# Designing a minibinder against a muconolactone isomerase domain

The target is a muconolactone isomerase domain-containing protein from Phaeodactylibacter.

Target sequence: MIEFDLPQTFDEEFMALIPKQRYIINTMLADGRVKAYSLSMDRSKLWAIMTGTSEFEVMENIAQLPLSEYMSPNISELMFHNTSDAVMQFSLN

Starting binder sequence: RRRYALSPPVRDLFIAFLFQPDDGPDYLDDFEERLERVGARLAADGDDDDAAEEARASRRMVRILAKGDRDFRAEIA

Predicted structure:
């Protein structure tokens, strides 16, 4: 899971990249590199569930986002991610 | 050019727009209308000089966003 700290101020370059950012993150959602994302009500944070074979691969995918330099990611590796659409199963090995 | 020191409601609108799913082919027009409503509300609450400057900045920001959208769509076409 990645927690992004979102900027309080931004410039014209940020605004010009918003359409590209929306396209790329939607592409990652469609191909499964992003499983889910959520925005806080105060717009200070975004949380994303991303897939990858390593933290390095996840960091590379984050770097592809046009606005990655405006956001500060904190990565936490997950043992599992369960959703309300699935029968709950625990594998704690 | 200088970075924008946006009022909190305008910043919140841009951040929400950044991460919202596509709303259809008119999403930039819908965003412009929402930004104009926020700007009008701020004009009613703020100093007249600050409100006029924010309105001009908001219009420029929409033009920047629309240009970025056109340029990117042309690139991937």
């Amino acid at each position: 899971m990645i927690e992004f700290d979102l900027p309080q101020t931004f410039d014209e370059e940020f605004m010009a990249l918003i359409p590209k950012q929306r396209y790329i993150i939607n592409t990652m959602l469609a191909d499964g590199r992003v499983k889910a994302y959520s925005l806080s009500m105060d717009r200070s944070k975004l949380w994303a569930i991303m897939t990858g074979t390593s933290e390095f691969e996840v960091m590379e995918n984050i770097a592809q986002l046009p606005l990655s330099e405006y956001m500060s990611p904190n990565i936490s590796e997950l043992m599992f991610h369960n959703t309300s659409d699935a029968v709950m199963q625990f594998s704690l090995n | 050019r200088r970075r924008y020191a946006l009022s909190p409601p305008v910043r919140d609108l841009f951040i929400a727009f950044l991460f919202q799913p596509d709303d259809g082919p008119d999403y930039l027009d819908d965003f412009e209308e929402r930004l104009e409503r926020v700007g009008a509300r701020l004009a009613a609450d703020g100093d007249d000089d600050d409100a006029a400057e924010e309105a001009r900045a908001s219009r420029r920001m929409v033009r920047i966003l629309a240009k970025g959208d056109r340029d990117f769509r042309a690139e991937i076409a």

All structures and binding effects described here are computed estimates that await experimental confirmation.

## The binder's N-terminal loop

The first design introduces p.Arg1Ser at the tip of the binder, where arginine makes no lasting contact with the target. The predicted effect is that binding gets stronger. Ser1 just grazes target Asp11, and far along the chain binder Glu75 gains a salt bridge to target Lys20. So slight a local contact does not clearly explain the gain. The substitution is kept, and this design becomes the baseline, the best so far against which the next is compared.

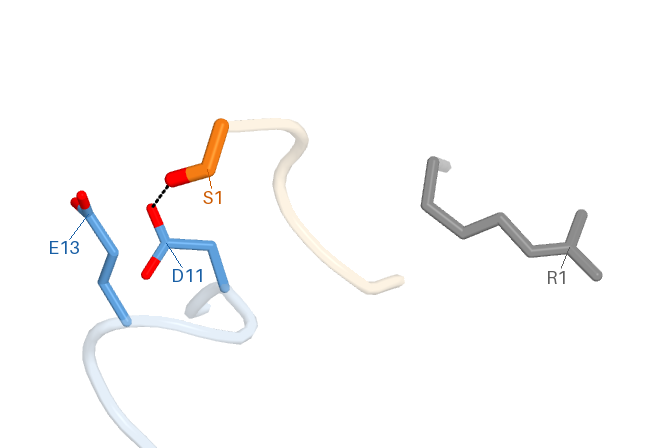
The p.Arg1Ser site near target Asp11 and Glu13, with the old binder laid onto the new pose, the old side chain in gray, the new one in orange and target residues in blue. The close-ups each come from a single predicted structure, whose polar contacts are dashed; the text goes by what most predictions agree on, which may be fewer bonds.

Next, p.Tyr4Val replaces a loop tyrosine that rests against target Met15. The modelled grip of this variant on the target loosens. Val4 touches target Glu12 and Met15 and forms a backbone hydrogen bond with Phe10, while binder Arg2 forms another with target Glu12. These added contacts do not account for the loss, and the baseline keeps Tyr4.

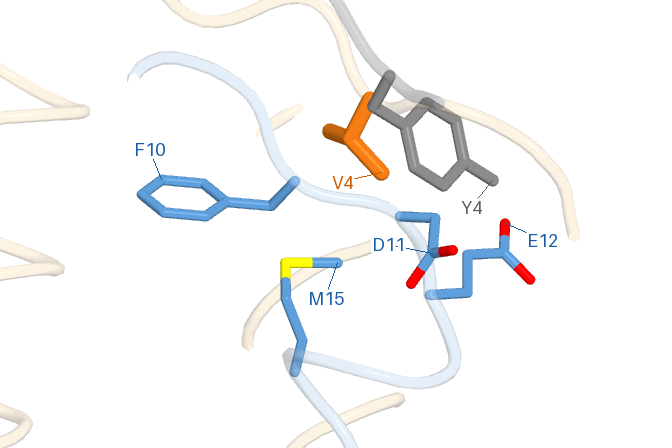
The p.Tyr4Val site with target Phe10, Asp11, Glu12 and Met15.

One position along, p.Ala5Arg changes an alanine that has no steady partner on the target. This substitution is predicted to weaken the interaction. The arginine finds no partner either, so the contacts leave the result unexplained. Ala5 stays.

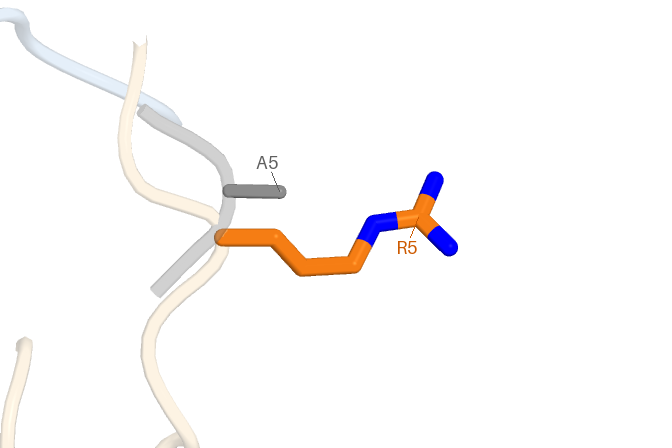
The p.Ala5Arg site, with no target residue near enough to be drawn.

## Around target Lys20, Arg22 and Tyr23

The following design combines p.Asp23Leu and p.Leu42Glu. Binder Asp23 lies in a loop and brushes target Arg22, while Leu42, in the binder's second helix, has no regular contact with the target. Upon these substitutions, the complex is expected to form less readily. No reliable bound arrangement emerges. Removing a negative charge near Arg22 could be costly, as could putting a charge where leucine may support the binder's fold, but the effects cannot be separated. Neither change is kept.

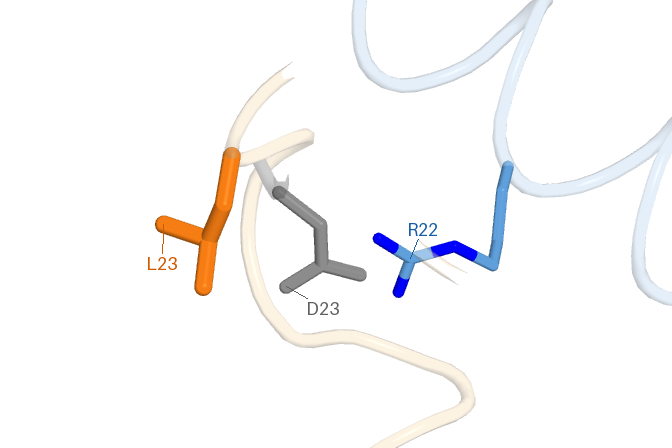
The p.Asp23Leu site with target Arg22.

In the binder's third helix, p.Phe72Val shrinks a side chain that lies against target Lys20 and Tyr23. The sequence containing it is predicted to bind about as tightly as the baseline. Val72 retains both partners and adds target Pro19, while binder Ile76 comes to rest on Tyr23. A smaller nonpolar group apparently suffices here, but with no clear gain the baseline keeps Phe72.

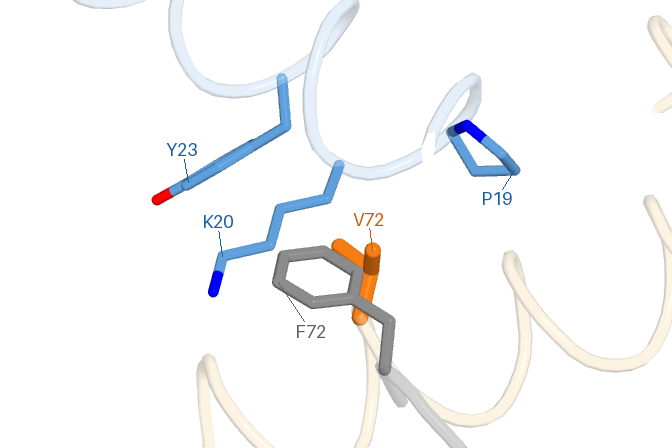
The p.Phe72Val site with target Pro19, Lys20 and Tyr23.

The substitution p.Phe17Ile falls in the binder's first helix, where the phenylalanine covers target Ile18 and Arg22 and its backbone accepts a hydrogen bond from Arg22. The likely effect, by computation, is weaker binding. The binder can no longer be placed on the target with confidence. Isoleucine is also hydrophobic, which suggests that shape matters: a flat ring can lie along both an aliphatic side chain and an arginine in a way that a short, branched group cannot. Phe17 is retained.

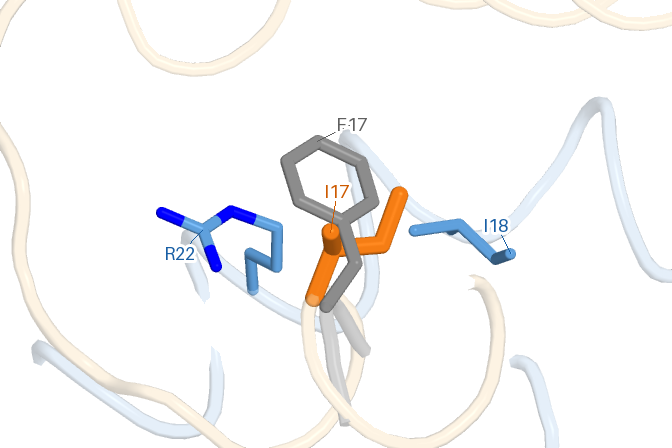
The p.Phe17Ile site with target Ile18 and Arg22.

## The target's loops around Phe10 and Arg43

Binder Arg11, in the first helix, is the site of p.Arg11Trp. It donates hydrogen bonds to the backbone of target Pro7, Gln8 and Arg43 and leans on Gln8 and Phe10. The variant's predicted hold on the target slackens, and its position on the target becomes uncertain. Arginine's guanidinium group can reach several backbone carbonyls at once, and a rigid indole with a single donor probably cannot bridge the two loops in this way. The substitution is dropped.

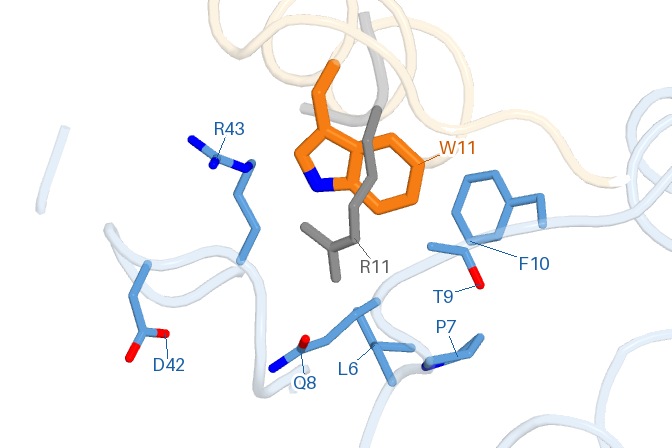
The p.Arg11Trp site with target Pro7, Gln8, Phe10, Arg43 and their neighbors.

With p.Tyr4Arg, the tyrosine that rests on target Met15 gives way to a long, charged side chain. The modelled result is a weaker interaction. Arg4 makes only glancing contact with target Phe10 and forms no salt bridge with the nearby Asp11 or Glu12. It seems to give up a nonpolar contact without earning a polar one, so Tyr4 remains.

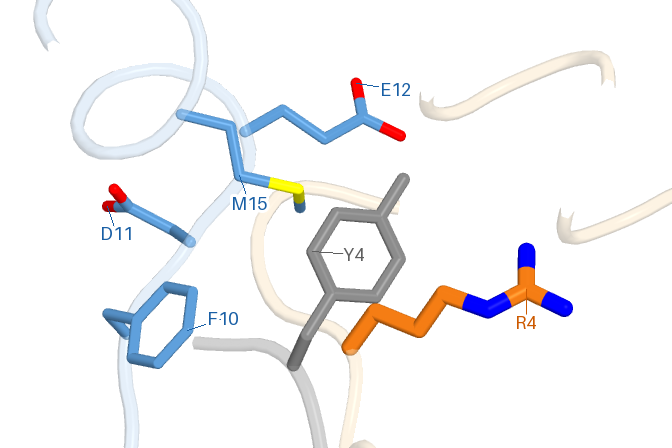
The p.Tyr4Arg site with target Phe10, Asp11, Glu12 and Met15.

The design carrying p.Arg11Met exchanges the arginine that bonds to the backbone of target Pro7, Gln8 and Arg43 for a flexible, uncharged chain. The complex is predicted to form less readily. As with tryptophan, no dependable binding pose is found. Methionine has much of arginine's reach but no side-chain donors, so the two results together point to the hydrogen bonds as the likely requirement. The baseline keeps Arg11.

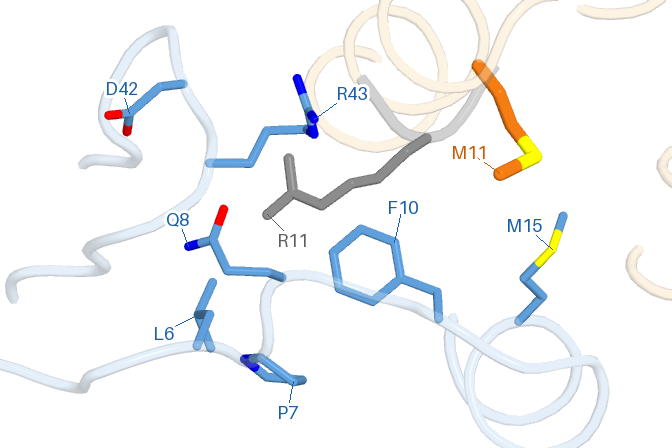
The p.Arg11Met site with target Pro7, Gln8, Phe10, Arg43 and their neighbors.

## The surface from target Thr9 to Arg22

Two substitutions, p.Met61Tyr and p.Leu65Ile, enter the binder's third helix together. Met61 touches target Met15, and Leu65 touches Ile18 and Pro19. The sequence containing both is predicted to bind more tightly. Tyr61 stays on Met15, and Ile65 now meets Met15 and Pro19. Elsewhere, binder Arg3 settles against target Thr9, Phe10 and Tyr70, while binder Asp12 loses a backbone hydrogen bond to target Arg43 and binder Leu18 loses contact with target Phe14. The pair may fit the nonpolar surface around Met15 better, though neither can be credited alone. Both join the baseline.

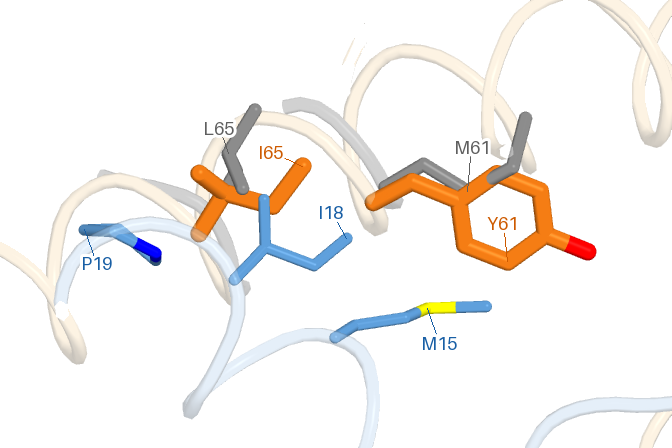
The p.Met61Tyr and p.Leu65Ile sites with target Met15, Ile18 and Pro19.

On this baseline, p.Phe17Glu puts an acid in place of the ring that covers target Ile18 and Arg22. Binding is expected to get weaker. Glu17 keeps the backbone hydrogen bond to Arg22 but loses the packing against both residues and forms no salt bridge. Binder Pro21 gains contacts with target Asn26, Leu29 and Tyr37, while others slip, including that of binder Leu18 with target Gln21. As with isoleucine, the missing ring is the probable cause, and Phe17 stays.

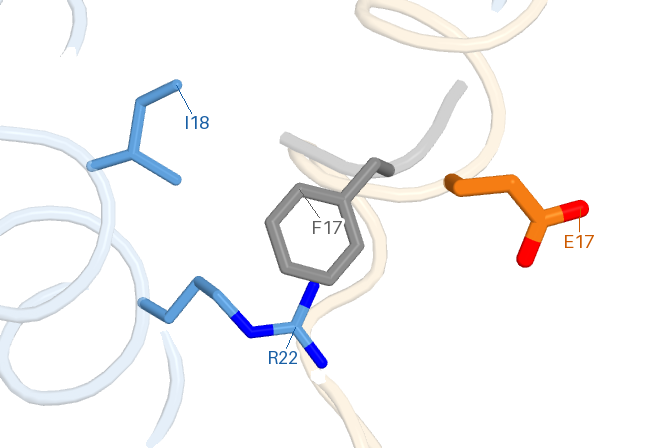
The p.Phe17Glu site with target Ile18 and Arg22.

The substitution p.Ala5Arg is now tried on the current baseline, where the alanine lightly touches target Thr9. The computed grip neither tightens nor loosens appreciably. Arg5 lies more fully against Thr9, which may offset whatever it cost earlier, but it brings no clear benefit and is not adopted.

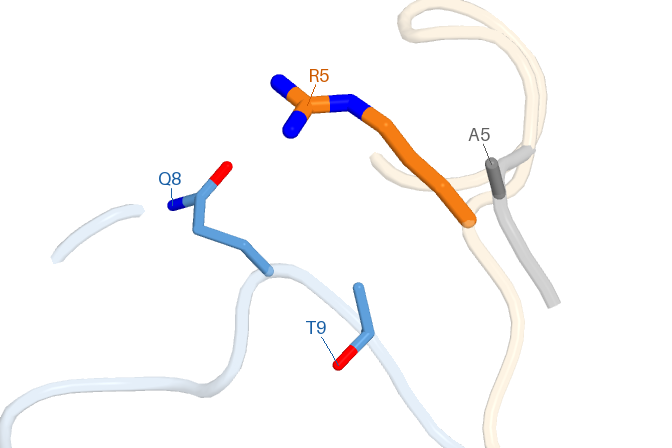
The p.Ala5Arg site with target Gln8 and Thr9.

With p.Ile65Ser, a small polar residue replaces the isoleucine that sits on target Met15 and Pro19. This is predicted to weaken the interaction greatly. Ser65 makes a hydrogen bond to the backbone of Met15, but the nonpolar contacts disappear, as does a hydrogen bond from binder Tyr4 to target Glu12. The new bond evidently fails to repay the lost hydrophobic cover, so Ile65 is kept.

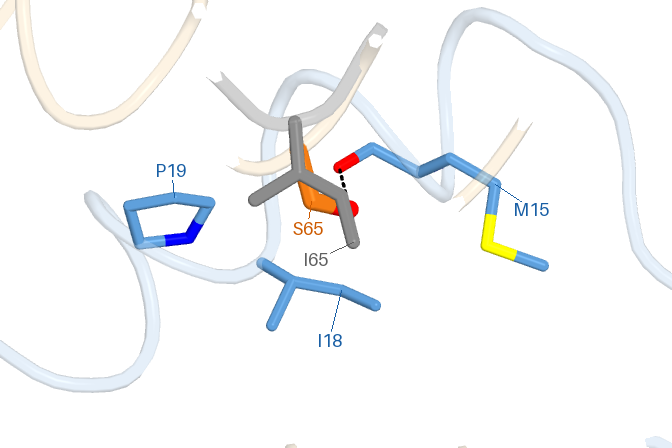
The p.Ile65Ser site with target Met15, Ile18 and Pro19.

A turn farther along the helix, p.Asp69Leu alters an aspartate that rests against target Pro19. Upon this substitution, the modelled complex forms far less readily. Leu69 still touches Pro19, but the binder shifts. Its Arg3 leaves target Phe10 and Tyr70, its Tyr4 loses the backbone bond to Phe10, and its Arg11 comes close to the like charge of target Arg43. New contacts from binder Tyr27 and Leu28 to target Tyr23 do not compensate. Aspartate may help set the binder's orientation, although the local contacts do not show how. It stays in the baseline.

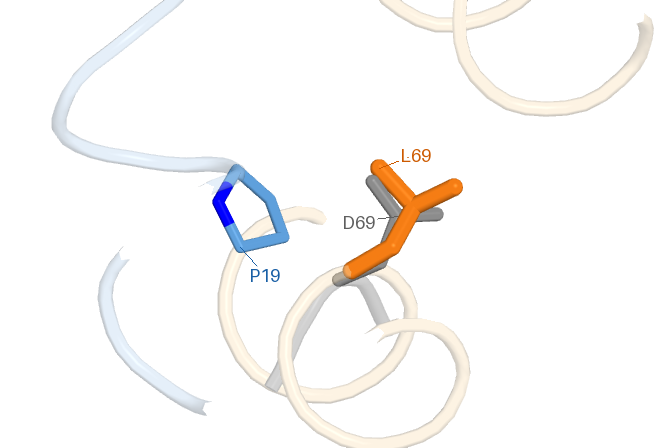
The p.Asp69Leu site with target Pro19.

## Aromatic side chains across the interface

The substitution p.Phe19His changes a residue of the binder's first helix that nestles among target Leu6, Ile25 and Leu46, with a backbone hydrogen bond to Tyr37. The sequence containing it is predicted to bind much more loosely. No trustworthy pose remains. Histidine is aromatic but smaller and more polar, and its ring nitrogens would probably lack partners among these aliphatic side chains. Phe19 is retained.

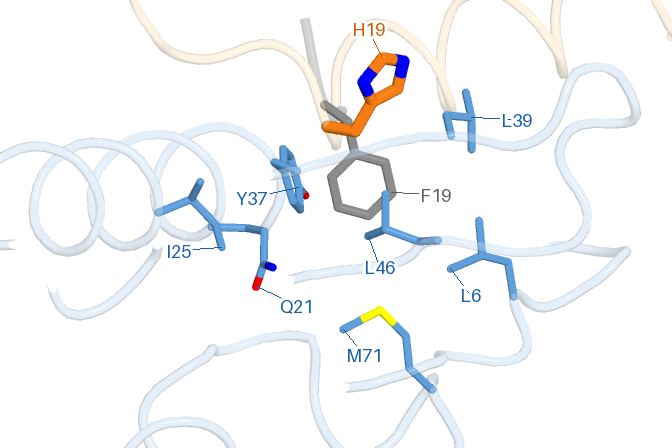
The p.Phe19His site with target Leu6, Ile25, Tyr37, Leu46 and their neighbors.

In the binder's second helix, p.Tyr27Trp enlarges a ring that lies against target Arg22. The expected effect is that binding gets neither stronger nor weaker. Trp27 contacts target Pro19 instead. Binder Arg11 trades packing against target Phe10 for Arg43, binder Leu18 regains target Phe14, and binder Phe19 loses target Ile25. The exchanges appear to balance, and the baseline keeps Tyr27.

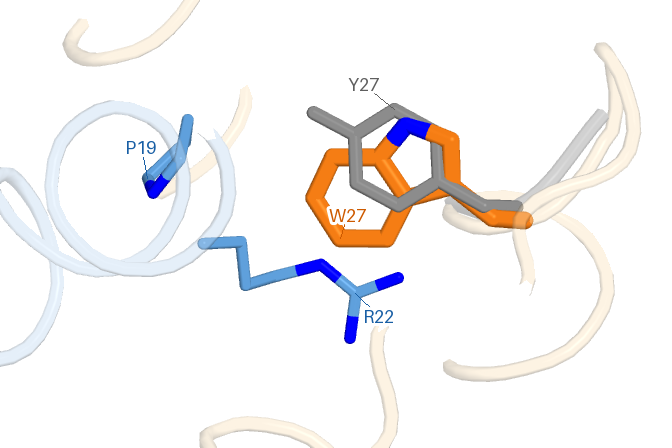
The p.Tyr27Trp site with target Pro19 and Arg22.

The substitution p.Tyr4Val returns, this time alongside Tyr61 and Ile65. In this baseline, Tyr4 touches target Asp11 and Glu12, hydrogen-bonds to Glu12 and pairs its backbone with that of Phe10. The variant's predicted grip on the target tightens greatly. Val4 keeps only the backbone bond, but binder Arg3 gains a salt bridge with target Asp11 and binder Arg11 gains a hydrogen bond to target Gln8. Binder Phe14 loses contact with target Phe10 and Ile18. Valine favors an extended backbone and may let its neighbors settle better. Since the same substitution was unfavorable earlier, any such benefit seems to depend on the changed third helix, perhaps through the repositioned Arg3. Val4 is kept.

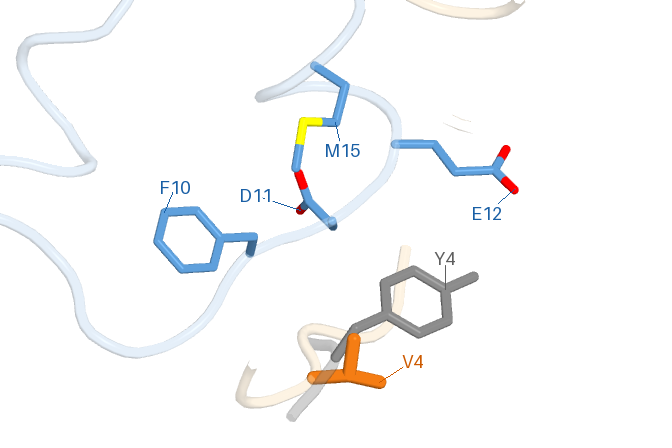
The p.Tyr4Val site with target Phe10, Asp11, Glu12 and Met15.

## What the target asks of a binder

The best design carries p.Arg1Ser, p.Tyr4Val, p.Met61Tyr and p.Leu65Ile. It is predicted to bind far better than the starting design, with a confidently modelled interface.

Final binder sequence: SRRVALSPPVRDLFIAFLFQPDDGPDYLDDFEERLERVGARLAADGDDDDAAEEARASRRYVRIIAKGDRDFRAEIA

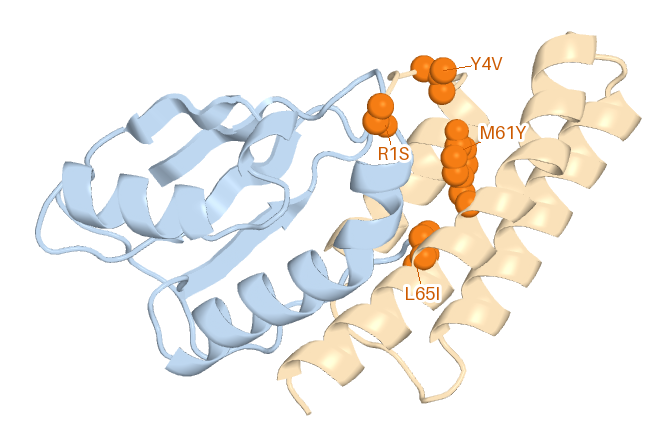
The whole final complex, with the target in pale blue, the binder in pale orange and the side chains that differ from the start as orange spheres.

The predictions favor a largely nonpolar interface held in place by specific polar contacts. In the binder's first helix, they favor phenylalanine at position 19 among target Leu6, Ile25 and Leu46, phenylalanine at 17 across Ile18 and Arg22, and arginine at 11 to donate hydrogen bonds to the target's loops at Pro7, Gln8 and Arg43.

In the third helix, they favor hydrophobic cover for target Met15 and Pro19, supplied by Tyr61 and Ile65, with aspartate retained at 69. At the N-terminus, Ser1 and Arg3 engage target Asp11, and Val4 pairs its backbone with target Phe10, although valine is favored only with the revised third helix. Positions 27 and 72 tolerate the alternatives tried, without gain.

The changes to avoid, on these predictions, are polar replacements at binder positions 19 and 65, loss of the ring at 17, hydrophobic replacements for Arg11 and leucine at 69. Arginine at 4 or 5 brings no modelled benefit, and the results at both positions show that a substitution must be judged in the sequence that surrounds it.